# Nanobody design against a Bdelloidea Roadblock/LAMTOR2 domain-containing protein

The target was a Roadblock/LAMTOR2 domain-containing protein from Bdelloidea.

Target sequence: MTLPQLFAHIDGIEAVLVLDKDGTPILKLPTAEIVDQLDLQTIIPSAQTLQDQSQRTNLKKLKTIVTYWSARQIITYNVPPLVFIIAADTTVNTGALLNLYTDFQTIATENFTNKS

Starting nanobody: QVQLQESGGGLVQAGGSLRLSCAASGRTSRISVMGWFRQAPGKEREFVAAISLKGGSTKYVDSVKGRFTISRDNSKNTVYLEMNSLKPEDTAVYYCGATKYPTDYPYLAEWYVYWGQGTQVTVSS

The two are predicted to dock like this:
């Protein structure tokens, strides 16, 4: 499954943001304007703090962070070397969104394994 | 829910011109972008041109810039591809596609969930 296909497969996805290992946006779907209006960049420092603090735990690898907001849910997927962030309306089944982790692993592997 | 029908393909001499049409029917009010793709035998489907139905902005693959023009007729839900200065390498089946998403990446075929059956364009040398 490709990133544009997510929008066709799961009704209610509003935006996808992909960050590189340095936290720099490398992809904004469906448009940069739509992604920027959701102000997802303000959530990134909090997710990075949780990722940094997770190394002080016995819980091993932090995989996903889910936040629920009044108008939408936002899920951050830690898939090194990438971070994926999804905004979706509150009616989308959160478990279905969490299952996308394996799809994002495939996308990251196919696009970045040969360049490390 | 949306049906697309291409027309206007045919055989033309190199240097000639053709106009392709794509008529959309059904639940067309939600379409944001329409595009043209082409596929030659043994090759992957390739982006040609796209037009945003809201703002009218267009995008072209570099190999057709200056030769092809995409346009629309809002009253008929029809998109056109004016092809001038045709070359043998333009020979392909041309497909019309549509998506409800106003994407910055209209060249990615994965956005398009509605497709026509295709129309053959053959350019002889």
């Amino acid at each position: 499954m490709t990133l544009p296909q997510l929008f066709a497969h799961i009704d209610g996805i509003e935006a996808v943001l992909v960050l590189d290992k340095d936290g720099t946006p490398i992809l904004k779907l469906p448009t940069a304007e739509i992604v920027d209006q959701l102000d997802l960049q303000t959530i990134i420092p909090s997710a990075q703090t949780l990722q940094d603090q997770s190394q002080r735990t016995n819980l091993k690898k932090l995989k996903t962070i889910v936040t629920y907001w009044s108008a939408r849910q936002i899920i951050t997927y830690n898939v090194p070397p990438l971070v994926f962030i999804i905004a979706a309306d509150t009616t989308v089944n959160t478990g279905a969104l969490l299952n996308l982790y394996t799809d994002f692993q495939t996308i990251a592997t196919e696009n970045f394994t040969n360049k490390s | 829910q949306v049906q697309l029908q291409e027309s206007g393909g045919g055989l033309v001499q190199a240097g000639g011109s053709l106009r392709l049409s794509c008529a959309a029917s059904g639940r067309t009010s939600r379409i944001s972008v329409m595009g043209w793709f082409r596929q030659a035998p043994g090759k992957e489907r390739e982006f040609v041109a796209a037009i945003s139905l809201k703002g009218g902005s267009t995008k072209y693959v570099d190999s057709v810039k200056g030769r092809f023009t995409i346009s629309r007729d809002n009253s008929k839900n029809t998109v056109y591809l004016e092809m001038n200065s045709l070359k043998p390498e333009d020979t392909a089946v041309y497909y019309c596609g549509a998506t409800k998403y106003p994407t910055d990446y209209p060249y990615l075929a994965e956005w398009y969930v509605y497709w026509g059956q295709g129309t053959q364009v053959t350019v002889s040398s």

All structures and outcomes here were computed, not measured in an assay.

Candidate 1. For the T103Q/D104W variant (numbered sequentially along the chain), binding was expected to be weaker than that of the running best, the starting nanobody. In the binder's CDR3 loop, T103 had hydrogen-bonded to the backbone of target P30, and D104 to the backbones of target P30 and A32. The larger side chains may have spoiled this close approach, but the variant had no reliable pose to inspect.

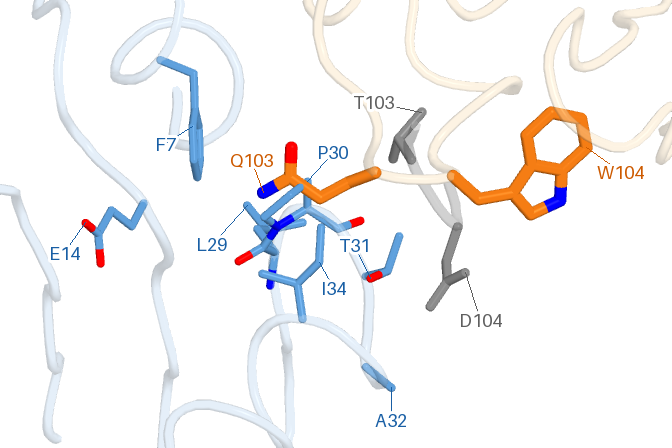
T103Q/D104W laid onto the earlier pose near target P30, T31 and A32, with old side chains gray, new ones orange and target residues blue. The close-ups each come from a single predicted structure, whose polar contacts are dashed; a bond that most other predictions lack is treated as absent in the text.

Candidate 2. Against the target, P102E/E110L performed worse in prediction than the running best. Binder P102 had rested against target I34, and binder E110 against target P4 and Q5. The variant gave up both a rigid proline and a polar group at 110, and its placement was too uncertain to show which mattered.

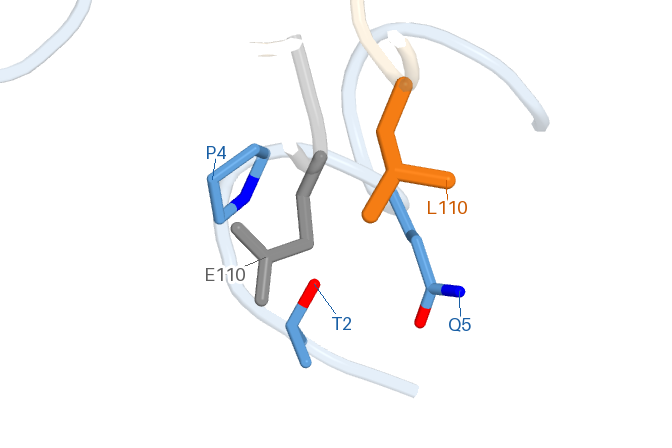
E110L beside target T2, P4 and Q5.

Candidate 3. T103L yielded a binder predicted to grip the target less firmly than the running best. No dependable pose emerged. Leucine lacks threonine's hydroxyl, so losing the hydrogen bond to the backbone of target P30 was a plausible cause, as was the added bulk.

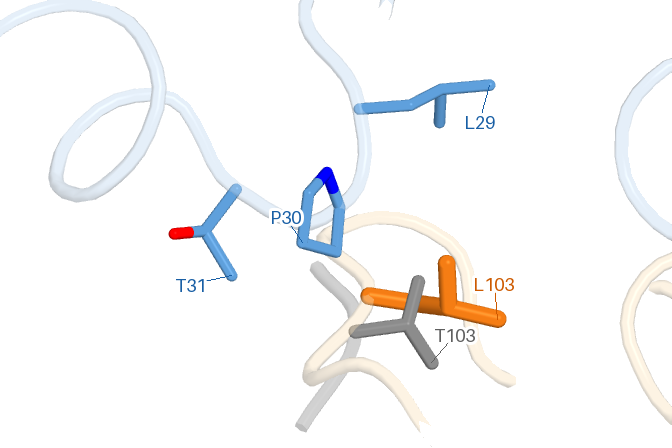
T103L beside target L29, P30 and T31.

Candidate 4. The modelled interface for Y101N/D104Y was worse than that of the running best. Binder Y101 had lain against target F7 and P30, nonpolar partners poorly suited to a small, polar asparagine. Tyrosine at 104 could also have crowded target T31, but with no trustworthy pose, neither change could be singled out.

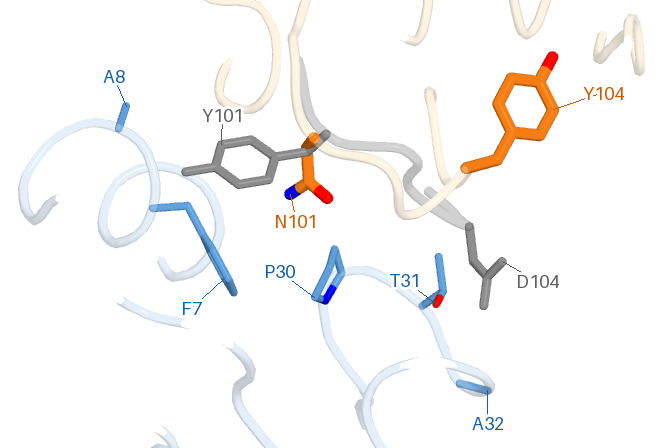
Y101N/D104Y laid onto the earlier pose near target F7, P30, T31 and A32.

Candidate 5. In prediction, Y101M seemed to bind far more strongly than the running best, and it was carried forward. Methionine lost tyrosine's hydrogen bond to the backbone of target F7 but stayed in contact with target F7 and P30. A flexible, nonpolar side chain may have fitted between the target's helix and loop well enough to outweigh that loss.

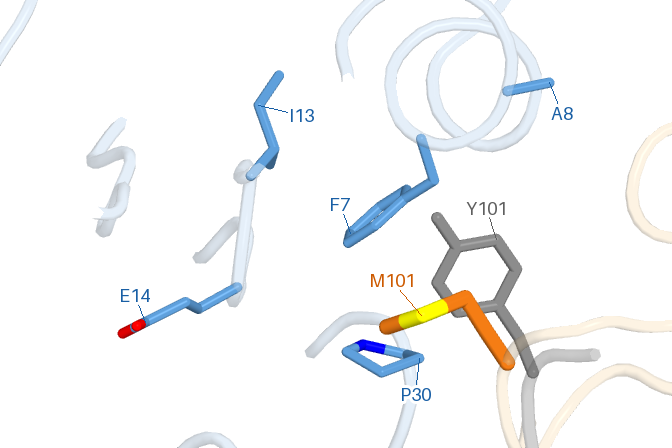
Y101M beside target F7, A8 and P30.

Candidate 6. L108D/E110D was predicted to enhance affinity and became the running best. Binder D110 retained the contacts with target P4 and Q5 and added packing and a hydrogen bond with target T2. Binder position 108 only grazed target P4, before and after. The shorter acid at 110 may have been better placed for bonding, although either change could have contributed.

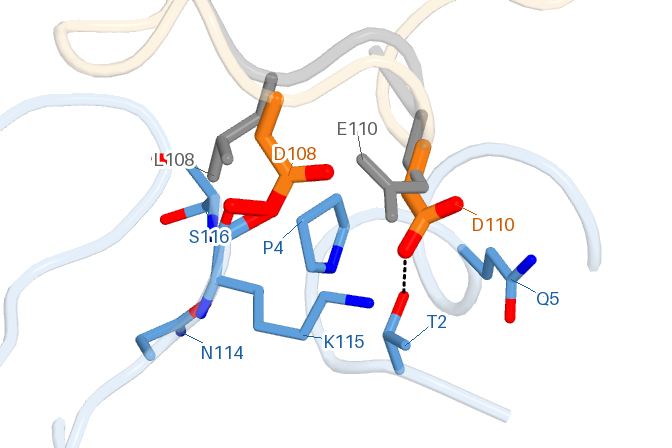
L108D/E110D with target T2, P4, Q5 and K115.

Candidate 7. For P102E/A109E, binding was expected to be on par with the running best's, so neither change was kept. Binder P102 by now only brushed target P30, T31 and I34, and glutamate brushed the first two. Neither residue at binder position 109 made lasting contact, consistent with room for charge at the interface's edge.

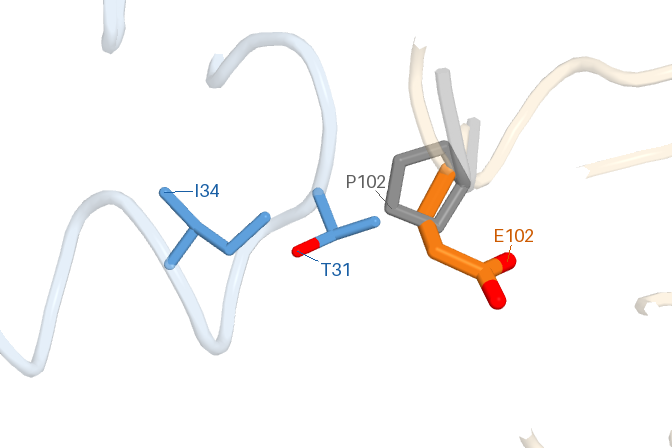
P102E beside target T31 and I34.

Candidate 8. Against the target, P102Y was predicted to perform far worse than the running best. The variant could not be placed reliably, and proline's faint contacts did not explain so large a drop. Since glutamate had been tolerated, the bulky ring was a likelier cause than the loss of proline.

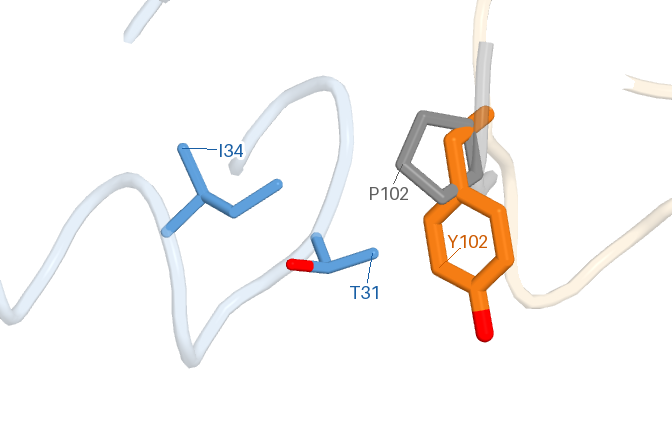
P102Y beside target T31 and I34.

Candidate 9. A109E/V113T yielded a binder expected to grip about as firmly as the running best, which stayed unchanged. Binder position 109 again made no lasting contact. Binder V113 had packed against target A8, whereas threonine, similar in size but more polar, only skimmed it.

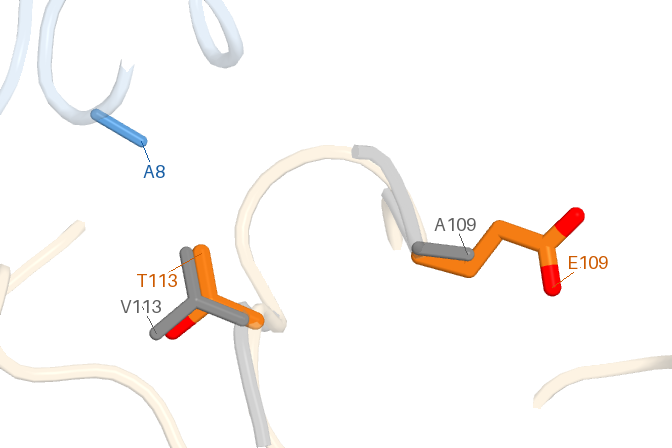
A109E/V113T with target A8.

Candidate 10. The computed interface for D110A was far worse than that of the running best. Alanine still touched target P4 but lost target Q5 and T2, including the hydrogen bond. A new bond from binder Y105 to the backbone of target K28 did not compensate. This suggested that the aspartate was an important anchor near the target's N-terminus.

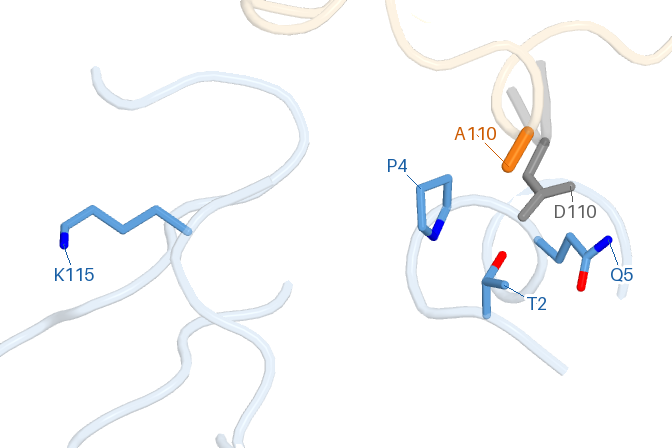
D110A beside target T2, P4 and Q5.

Candidate 11. D108Y seemed, in prediction, to bind much less strongly than the running best. Its pose was uncertain, and the aspartate's slight contact with target P4 offered little explanation. The acid may have supported the binder loop's shape or supplied longer-range electrostatic attraction.

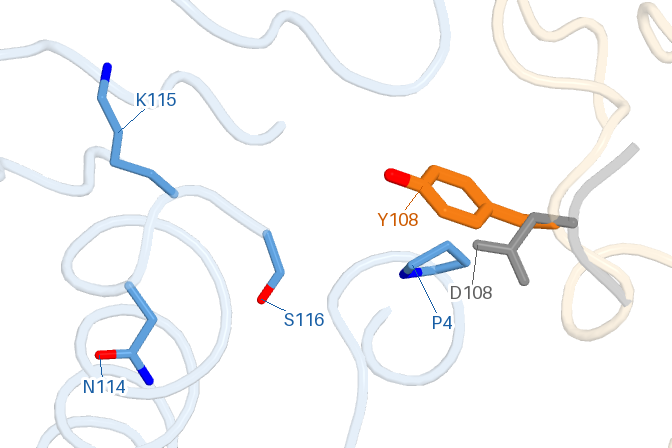
D108Y with target P4, N114, K115 and S116.

Candidate 12. P102N/Y105L was predicted to lower affinity sharply relative to the running best. Binder Y105 had covered L27 and L29 on a target strand, while binder P102 made only light contacts. Leucine may have been a poor substitute for the broad ring, but the paired changes and unresolved pose left the cause open.

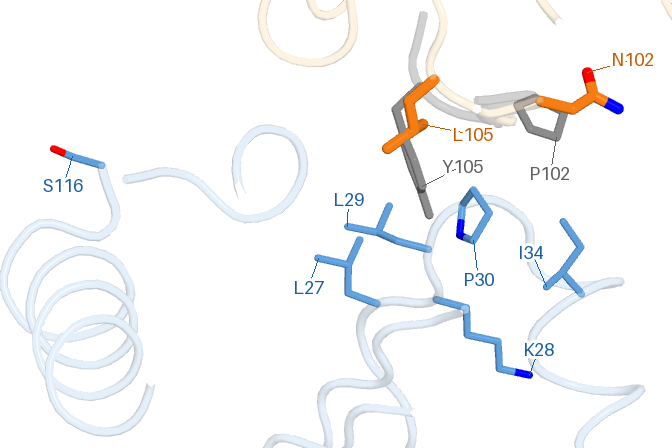
P102N/Y105L beside target L27, L29, P30 and I34.

Candidate 13. For D108G, binding was expected to be far weaker than the running best's. No reliable pose was found. Removing the side chain hurt, as enlarging it had, which suggested that aspartate contributed something beyond its glancing contact with target P4. Glycine may also have loosened the loop.

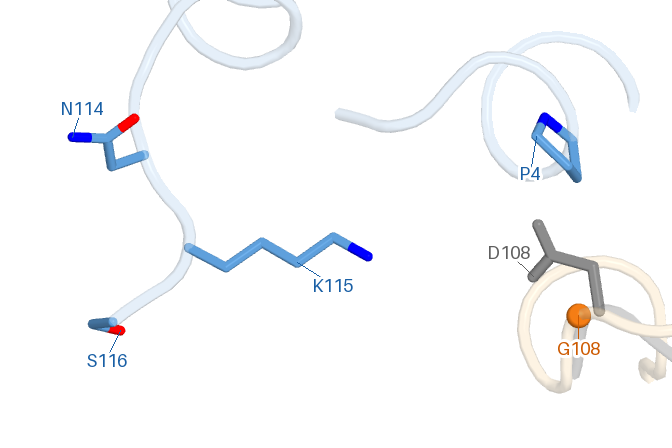
D108G with target P4, N114, K115 and S116.

Candidate 14. In prediction, D104F/D108E performed far worse against the target than the running best. Binder D104 had sat against target T31, bonding to the backbone on either side, a polar setting that probably suited phenylalanine poorly. Glutamate preserved the charge at 108, but its own effect was not isolated, and the variant's contacts were uncertain.

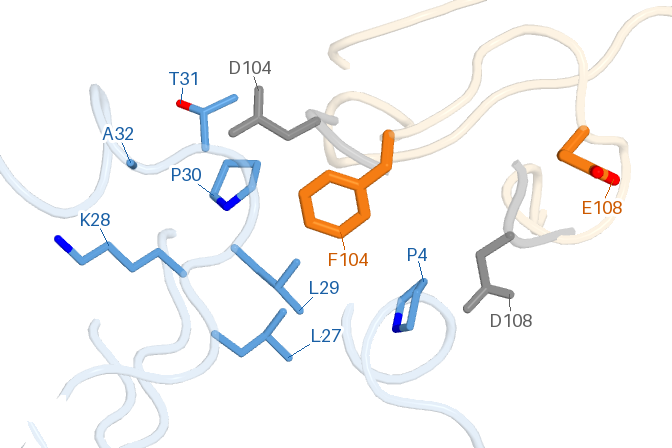
D104F/D108E with target P4, P30, T31 and A32.

Candidate 15. T99V/P102E yielded a binder predicted to grip more firmly than the running best, and both changes were kept. Binder position 99 had no lasting target contact before or after, and E102 only grazed target P30 and T31. Elsewhere, binder K100 and T103 gained hydrogen bonds to the backbones of target A8 and P30, respectively. The pair may therefore have acted indirectly, by adjusting how CDR3 sat.

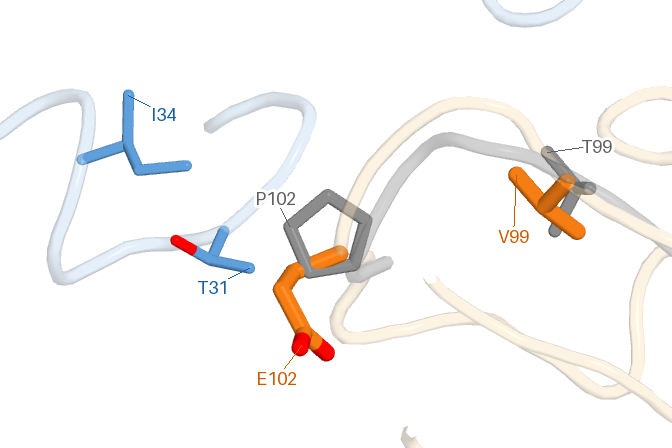
T99V/P102E with target T31 and I34.

Candidate 16. The modelled interface for D104Y was much poorer than that of the running best. No dependable pose replaced the aspartate's close fit along target P30, T31 and A32. Here the change at 104 stood alone, supporting the inference that a large aromatic side chain did not suit this target loop.

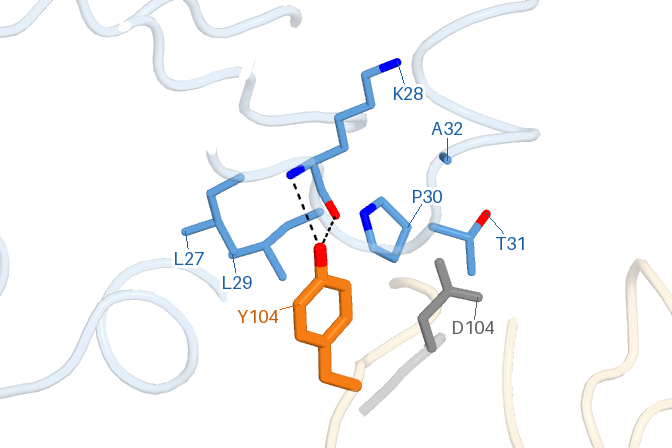
D104Y beside target P30, T31 and A32.

Candidate 17. V113T appeared in prediction to bind more strongly than the running best, and it was carried forward. Valine's packing against target A8 gave way to a hydrogen bond with that residue's backbone, presumably through threonine's hydroxyl. The same change had brought no gain alongside A109E, before T99V/P102E, so its value seemed to depend on the surrounding loop.

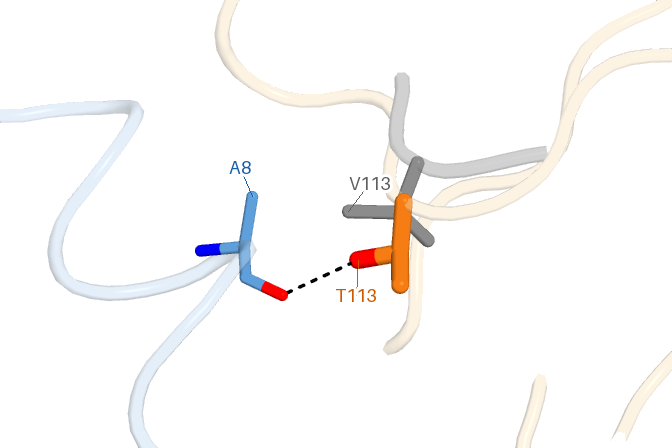
V113T beside target A8.

Candidate 18. D110M was predicted to lower affinity greatly compared with the running best. The variant could not be placed with confidence. Methionine offered bulk for packing against target P4 and Q5 but no carboxylate to bond with target T2. Together with D110A, this pointed to a need for a short polar side chain.

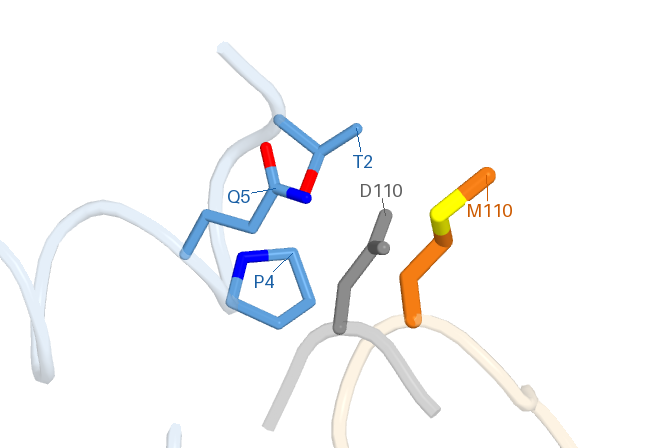
D110M beside target T2, P4 and Q5.

The best design overall was candidate 17, carrying T99V/Y101M/P102E/L108D/E110D/V113T. It was predicted to bind far better than the starting nanobody, with a confidently modelled interface.

Final sequence: QVQLQESGGGLVQAGGSLRLSCAASGRTSRISVMGWFRQAPGKEREFVAAISLKGGSTKYVDSVKGRFTISRDNSKNTVYLEMNSLKPEDTAVYYCGAVKMETDYPYDADWYTYWGQGTQVTVSS

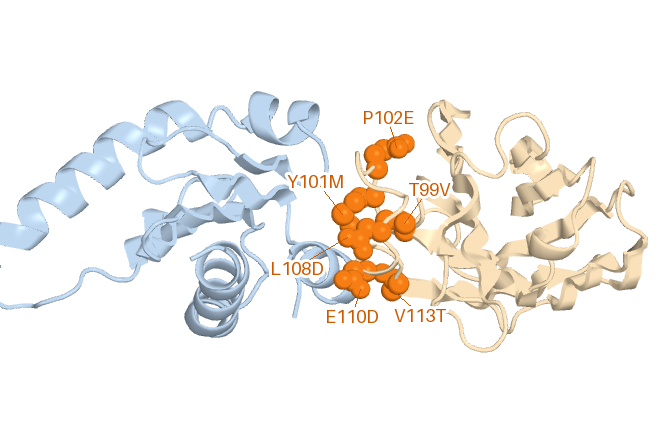
The whole final complex, with the target pale blue, the binder pale orange and side chains that differ from the start as orange spheres.

The predictions favored a CDR3 with a nonpolar center surrounded by polar anchors. At the center, the binder's flexible M101 met target F7 and P30, its Y105 met target L29, and its W111 spanned target P4, F7, L29 and P30. Binder K100 formed a salt bridge with target D11 and a hydrogen bond to the backbone of target F7. Neither K100 nor W111 was varied, so their importance rested on contacts alone.

The other favored anchors were short and polar: binder T103 and D104 against the backbone of the target's P30 to A32 stretch, binder D110 at target T2 and, in the final loop context, binder T113 at target A8. The predictions also favored binder D108 and the V99/E102 pair, despite little direct contact. They disfavored tyrosine at binder positions 102, 104 and 108, leucine at 103, glycine at 108, and nonpolar replacements for D110.